Designing a minibinder against a tail assembly chaperone

Target, the tail assembly chaperone: MKKLPAIELKEYEIDEVDGEFVHNVTNTERHPLFFNNKSMLVGKQYGILEKGLEQELFSMLGVVDKKAIKSFTNGDEVDSEQVIKITELLSIDHMKDIIWLAFVGAKNGECYDLEEFKEKYDEDFQTTLGVYMEVLMSNFKENNQPNAFKTGLAKSVASLGGKK

Starting binder: SEAEEEIYELVLQIKDRPRGNEEVLAKIKAIFTKLPTEEVKEIERRLLRRVKRRRQRLKLRTVVFNVVLARNEEELLKQKVEVKKAN

Predicted structure:
């Protein structure tokens, strides 16, 4: 049985309470994430992905400490130098794009467009980075079509899992 | 075009609430579904210049996304069938 990452999408109303404006959550939806061929097709059509998720993970592993990657995935404190390296490589907006593609891939039926998704997705940078990393890692840990590149990537991912 | 104006009038009927718009959205989707994809995207582009209300704009974009997505899913299924025939 494969566990899928998940996110929450929220709807809000702005109320006035005792002279202050308050952002109230009026609905919460929980959605699984699964990056698949549908995710890739949409990602290419939107210009989000050119070469695929493998290239993104490879780039990340080339510049970020393995310990930092595990910490991001677990939601632990991370060295600010490592956070800076990631922000120079990727934007939070791009991480949300990838998360949206995984949302689309997992969805049976109609989905929110990217703009509507981002309006409903309300998580901070660290949470978003953790979800993004989980999407990347889950995609390659359970890859059943190995080649030399994918085999090397799977070994790197397995190494991360063994070194908490 | 007649389709564009019909869609525009339907988009204006979208209420600023999270639910209760299902019937009007289904009508918009039905019109778009009859059109080729490039015309769908062109109508969307033109209508987004005319429609100012946020929820109307977001729902228009989501309806178009789902029309295109359904067509892409059909294309993926065609590819699977062709691979099976080749095997």
């Amino acid at each position: 049985m494969k566990k899928l990452p998940a996110i929450e999408l929220k709807e809000y109303e702005i109320d006035e309470v005792d002279g202050e404006f308050v952002h109230n959550v009026t609905n919460t939806e929980r959605h699984p994430l699964f990056f698949n061929n549908k995710s890739m097709l949409v990602g290419k059509q939107y210009g989000i992905l050119e070469k695929g998720l493998e290239q993104e993970l490879f780039s990340m592993l080339g510049v970020v400490d393995k310990k930092a990657i595990k910490s991001f995935t677990n939601g632990d404190e991370v060295d600010s130098e490592q956070v800076i390296k990631i922000t120079e490589l990727l934007s939070i907006d791009h991480m949300k794009d990838i998360i949206w593609l995984a949302f689309v891939g997992a969805k049976n039926g109609e989905c929110y467009d990217l703009e509507e998704f981002k309006e409903k997705y309300d998580e901070d940078f660290q949470t978003t980075l953790g979800v993004y990393m989980e999407v990347l890692m889950s995609n390659f840990k359970e890859n059943n079509q190995p080649n030399a590149f994918k085999t090397g990537l799977a070994k790197s991912v397995a190494s991360l899992g063994g070194k908490k | 075009s007649e389709a564009e104006e019909e869609i525009y009038e339907l988009v204006l009927q979208i209420k600023d609430r999270p639910r209760g718009n299902e019937e009007v959205l289904a009508k918009i989707k039905a019109i778009f579904t009859k059109l080729p994809t490039e015309e769908v995207k062109e109508i969307e582009r033109r209508l987004l210049r005319r429609v100012k209300r946020r929820r109307q704009r977001l729902k228009l974009r989501t309806v178009v996304f789902n029309v295109v997505l359904a067509r892409n899913e059909e294309e993926l299924l065609k590819q699977k069938v062709e691979v099976k025939k080749a095997n």

Every structure and every effect on binding described here is a computed prediction, not a measurement.

1. The N66R, N72R variant's predicted affinity sinks far below that of the starting design, our first incumbent. On binder helix 4, N66 lies against target E110 and hydrogen-bonds to the backbone of C111, while the binder's loop residue N72 touches target L41 and bonds to Q45. The variant has no reliable pose. Long, charged arginines may fit poorly where compact amides make short hydrogen bonds, though either substitution could be responsible.

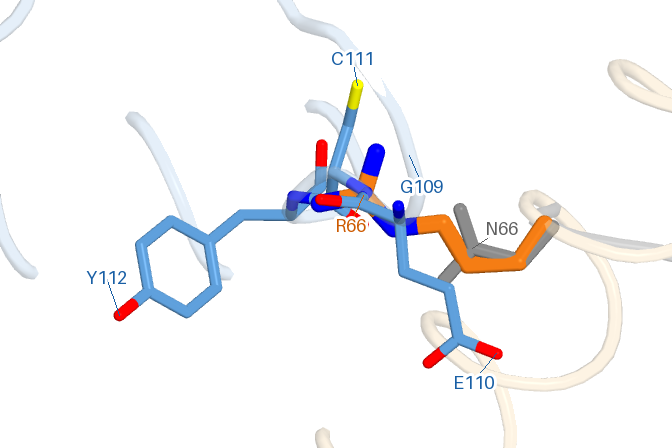
N66R, overlaid on the earlier pose near target E110 and C111, with the old side chain gray, the new one orange and target residues blue. Here and below, any dashes link polar atoms that lie close in one sampled model; the text follows the consensus of the predictions, so the two can differ.

2. Relative to the incumbent, P18N with R49K gives a better predicted binder. In a binder loop, P18 only grazes target E11, whereas asparagine packs against it and hydrogen-bonds to the backbone of target Y12, which proline cannot do. Binder position 49 makes no lasting contact either way, and binder L58 slips off target E116. The new bond is a plausible source of the gain, and both substitutions carry forward.

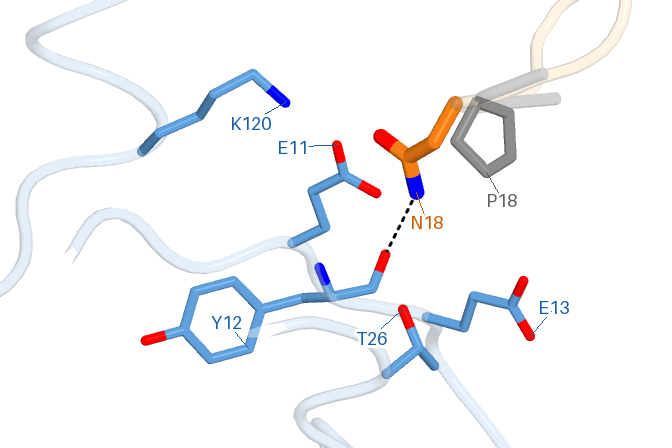
P18N beside target E11, Y12 and E13.

3. N18P with K84V likely makes the binder looser than the incumbent. The restored proline still rests on target E11 but gives up the bond to Y12. Binder position 84, on helix 5, has no steady contact as lysine or valine, so the lost bond is the more visible explanation.

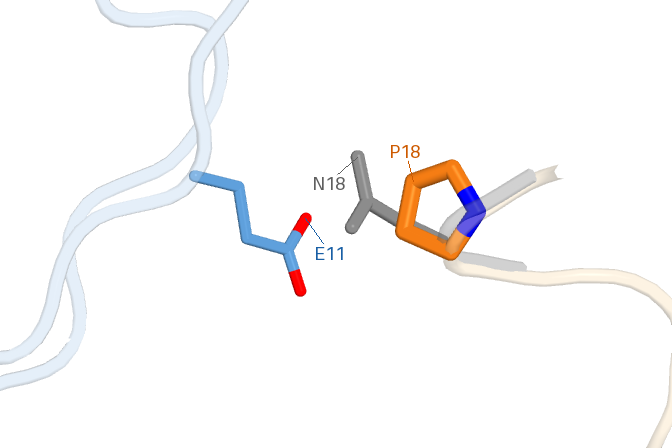
N18P near target E11, with the old binder overlaid on the new pose.

4. The binder takes N18P and K27R, and the predicted result is impaired binding. Again the bond to target Y12 goes, although binder L58 regains target E116. Neither residue at binder position 27 engages the target. Two losses sharing N18P suggest that the asparagine helps in this background, and it stays.

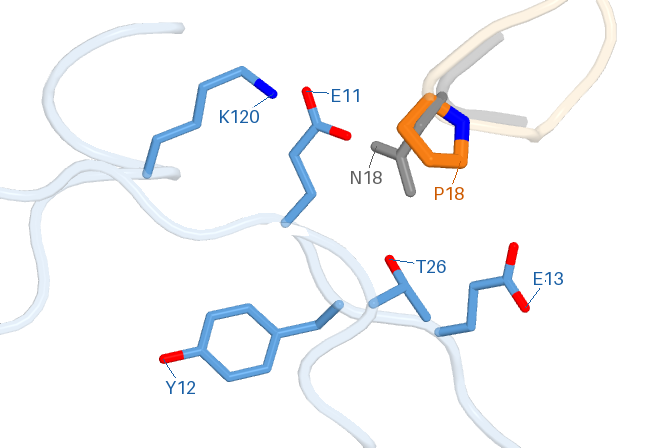
N18P with target E11, Y12 and T26.

5. For N18P, E44F and K80Y together, the model expects binding to rise. The bond to target Y12 is lost once more, but Y80 on binder helix 5 now hydrogen-bonds to target D113, where lysine had no steady partner. F44 makes no lasting contact. Elsewhere, binder R19, L58 and F65 pick up target N27, E116 and Y112 respectively, while F65 leaves target V42 and Y46 and binder L69 leaves target K38. The tyrosine hydroxyl suits a carboxylate and may outweigh the loop's loss, though it is not tested alone. This variant becomes the incumbent.

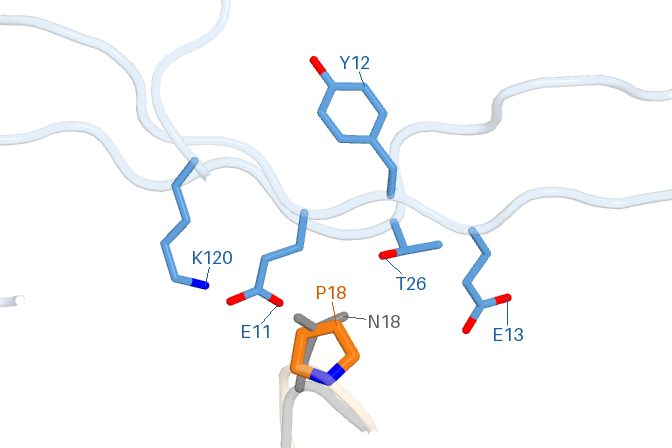
N18P next to target E11, Y12 and E13.

6. The R19S, F65N variant's computed affinity drops far below the incumbent's, and no dependable pose emerges. Binder F65, on helix 4, sits against target W100, V104, C111, Y112 and D113, a largely hydrophobic pocket that a small polar amide would fill poorly. Serine probably also falls short of target E11 and N27, which the binder's loop arginine reaches.

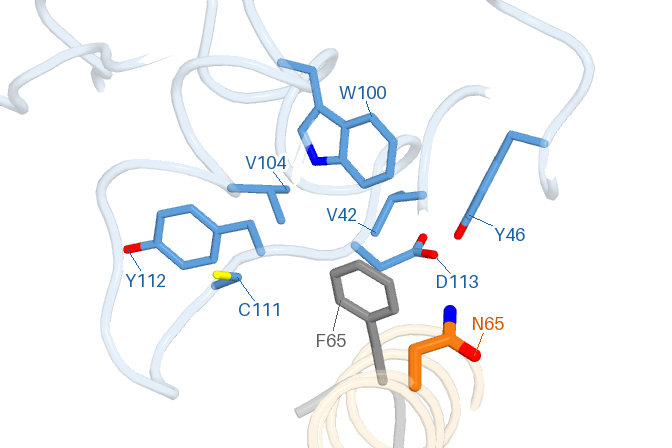
F65N, overlaid on the earlier pose among target W100, V104 and Y112.

7. Against the incumbent, P18F, F65Q and K84E make a much poorer predicted binder. With no trustworthy pose, I can only reason from the old contacts. Glutamine is longer than asparagine but still puts a polar group in the target's pocket. The other substitutions replace the proline on target E11 and reverse the charge of binder K84, which by now rests on target Y46.

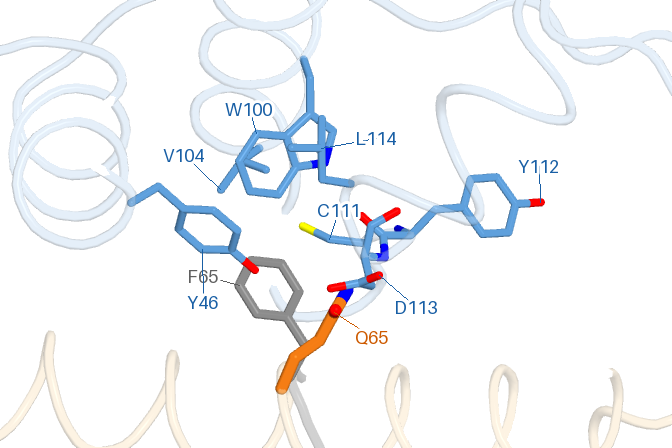
F65Q, overlaid on the earlier pose by target Y46, W100 and V104.

8. F65W with E74L likely leaves the binder far looser than the incumbent. Tryptophan keeps an aromatic ring for the pocket, yet the model cannot place this variant with confidence, perhaps because the indole is too large. Binder E74 packs on target L41, which leucine might seem to suit, but its contribution cannot be separated.

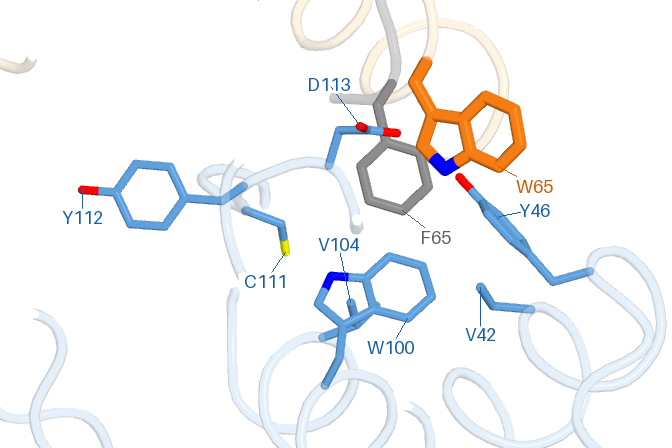
F65W, overlaid on the earlier pose near target W100, V104 and Y112.

9. With R19K and K84M, the computation shows no net effect on binding. Binder R19 packs on target E11 and N27, whereas lysine merely brushes N27. Methionine at binder position 84 trades packing on target Y46 for a glancing touch on D113. These contacts thin at no evident cost, which suggests they are secondary here. The incumbent stays.

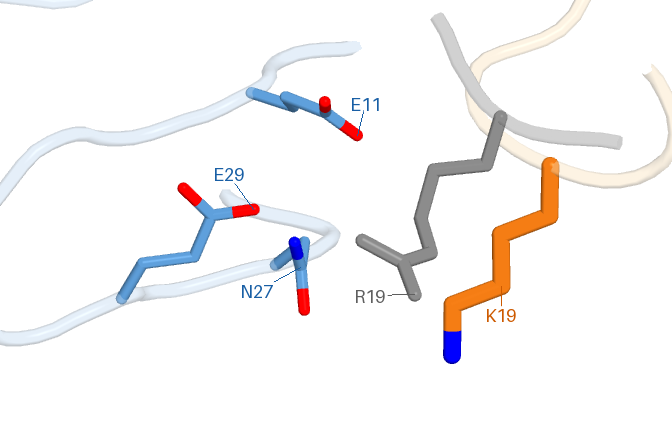
R19K near target E11, N27 and E29.

10. For L60F with V83I, the model expects binding to strengthen. Neither binder position, on helices 4 and 5 respectively, has a steady target contact before or after. Yet binder F65 recovers target Y46, Y80 packs on target D113, and K84 hydrogen-bonds to target Y46. The larger hydrophobic side chains may adjust the binder's own packing and so seat these helices better. Both pass into the new incumbent.

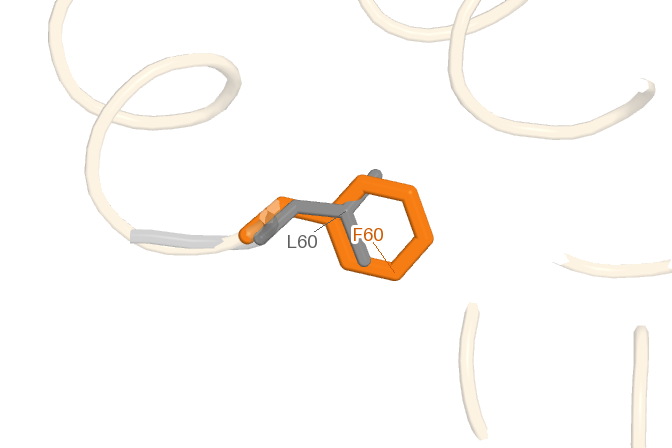
L60F, with no target residue close enough to be drawn.

11. The predicted affinity of the R61E, N66Y, Y80R variant falls far below the incumbent's, with no credible pose. Binder R61 forms a salt bridge with target E115, so glutamate would turn attraction into repulsion. Tyrosine is bulky for the place where binder N66 bonds to the target's C111 backbone, and Y80R removes the ring lying on target D113. Any of these could account for the loss.

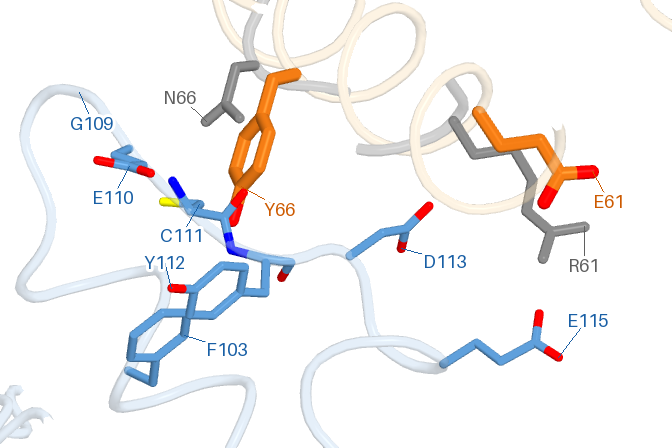
N66Y and R61E, overlaid on the earlier pose near target C111, D113 and E115.

12. Compared with the incumbent, R19F with L77D yields a far weaker predicted binder, whose placement is uncertain. L77, on binder helix 5, packs on target V42 and Q45, and aspartate would press a charge against that valine. Phenylalanine also removes the positive charge that binder R19 holds near target E11, a charge that lysine preserved in round 9.

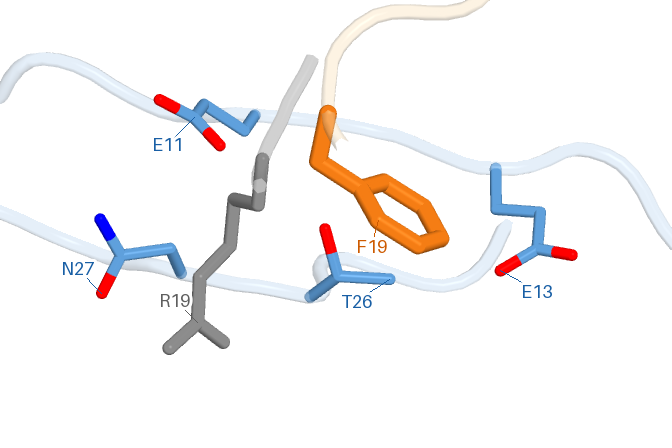
R19F among target E11, T26 and N27.

13. R19K, T62N and F65L together likely make the binder much looser than the incumbent. No pose is convincing. R19K was tolerated in round 9, so I suspect the helix 4 substitutions. Binder T62 packs on target Y112 and hydrogen-bonds to E116 and the D113 backbone, a geometry asparagine may not reproduce. Leucine keeps binder position 65 hydrophobic but lacks the broad, flat ring.

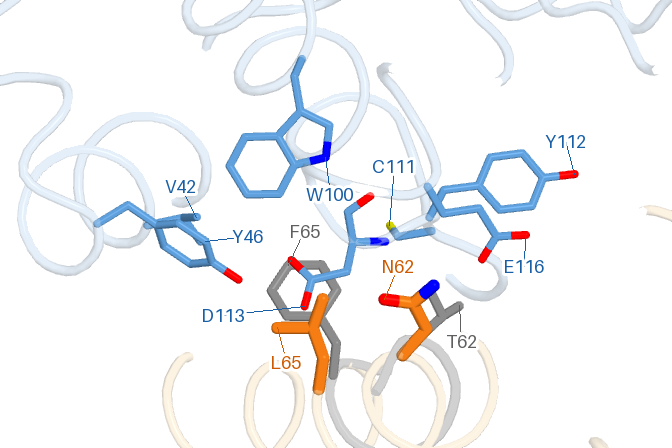
F65L and T62N, overlaid on the earlier pose by target W100, Y112 and E116.

14. The binder receives L58I and N66Q, and predicted binding is essentially unchanged. Isoleucine keeps target E116 but lets go of E115. Glutamine shifts its packing from target E110 and C111 to G109 and E110 while retaining the bond to the C111 backbone. An amide of either length apparently serves. Neither substitution is kept.

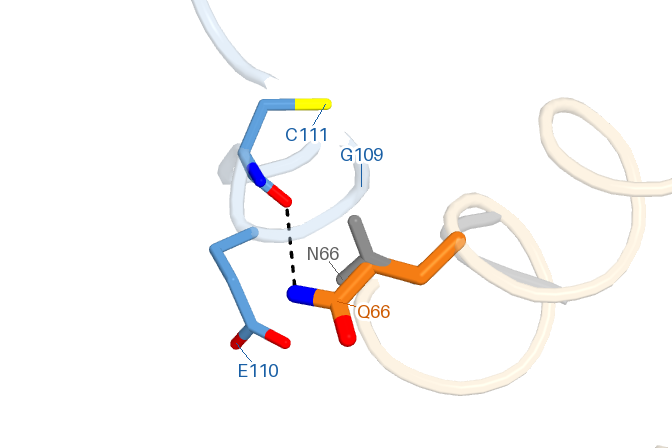
N66Q beside target G109, E110 and C111.

15. For P18F, L58F and F65V, the model expects binding to fall steeply, and it finds no reliable pose. Valine is probably too short to span the target pocket from Y46 to Y112. The new phenylalanines may also crowd target E11 at binder position 18, and target E115 and E116 at binder position 58.

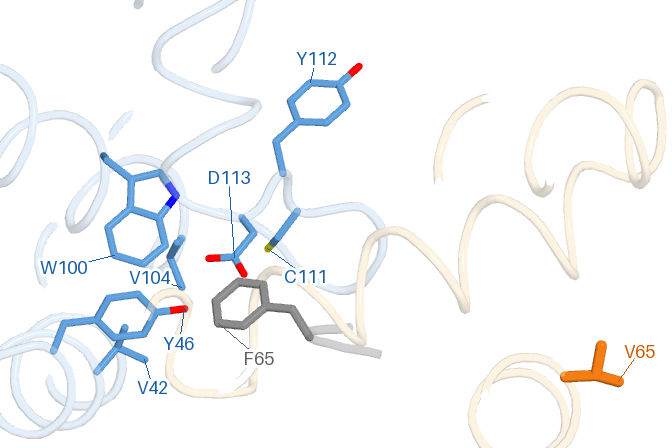
F65V, overlaid on the earlier pose among target Y46, W100 and Y112.

16. The R55A, R61Q, K84E variant's modelled affinity ends up far below the incumbent's. Binder R55, R61 and K84 form salt bridges with target E119, E115 and D113 respectively. The variant neutralizes the arginines, reverses the lysine's charge and has no dependable pose. Losing so much charge complementarity to an acidic surface is the likely cause, though no single bridge is shown to be essential.

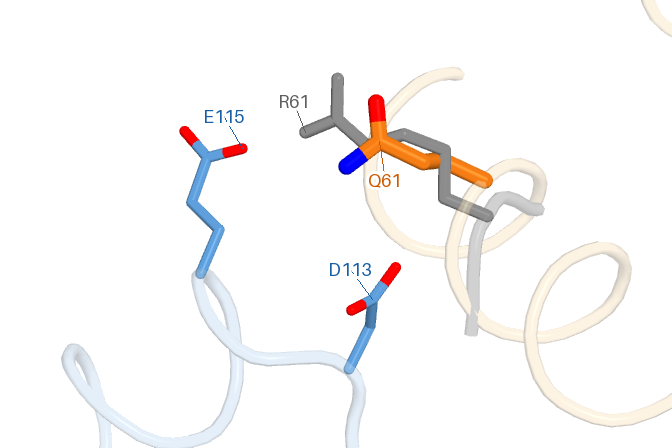
R61Q, overlaid on the earlier pose near target D113 and E115.

17. Relative to the incumbent, R19I, N66V and K78M make a much poorer predicted binder, again without a trustworthy pose. Valine has no side-chain donor for the target's C111 backbone. Isoleucine removes the charge near target E11, and methionine replaces the binder lysine resting on target Q45. Each puts a nonpolar group against a polar partner, and the blame may be shared.

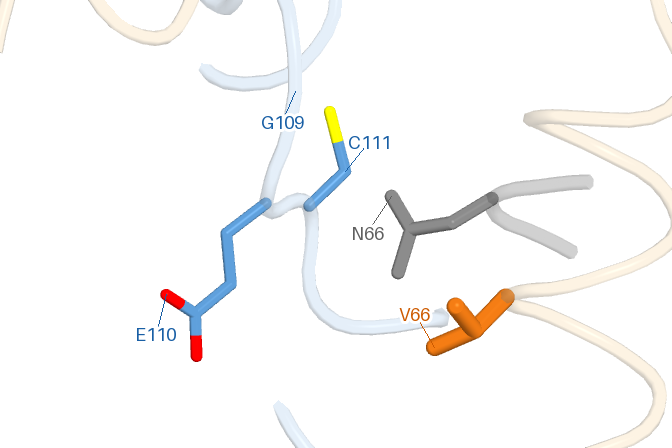
N66V, overlaid on the earlier pose by target G109, E110 and C111.

The best design is the incumbent from round 10, carrying E44F, R49K, L60F, K80Y and V83I, with P18 restored. It is predicted to bind far better than the start, and its interface is modelled with confidence.

Final binder: SEAEEEIYELVLQIKDRPRGNEEVLAKIKAIFTKLPTEEVKEIFRRLLKRVKRRRQRLKFRTVVFNVVLARNEEELLKQYVEIKKAN

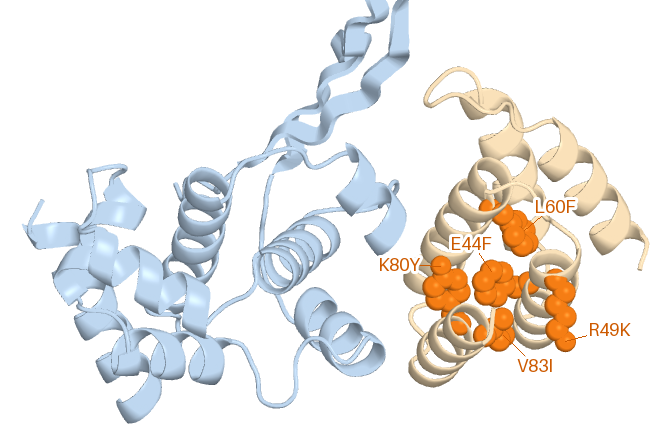
The final complex, with the target pale blue, the binder pale orange and side chains that differ from the start as orange spheres.

The predictions favor a binder whose helix 4 places F65 in the pocket around target Y46, W100, V104 and Y112. Every variant with a smaller, polar or larger residue there fares far worse, though always alongside other substitutions. Next to the ring, the model favors T62 bonding to target D113 and E116, and an amide at binder position 66, asparagine or glutamine, bonding to the target's C111 backbone.

Around this core, the predictions favor positive charge, with binder R54 and R55 facing target E119, K59 facing E116 and R61 facing E115. Helix 5 adds a hydrophobic L77 on target V42, V81 on Q45 and Y46, and Y80 and K84 on D113. The binder loop packs P18 and R19 on target E11, and lysine appears acceptable at 19. Larger hydrophobic residues at binder positions 60 and 83 seem to help indirectly. The predictions argue against acidic residues facing the target's acidic patch, charge against its V42, and anything that displaces the phenylalanine or the hydrogen bonds beside it.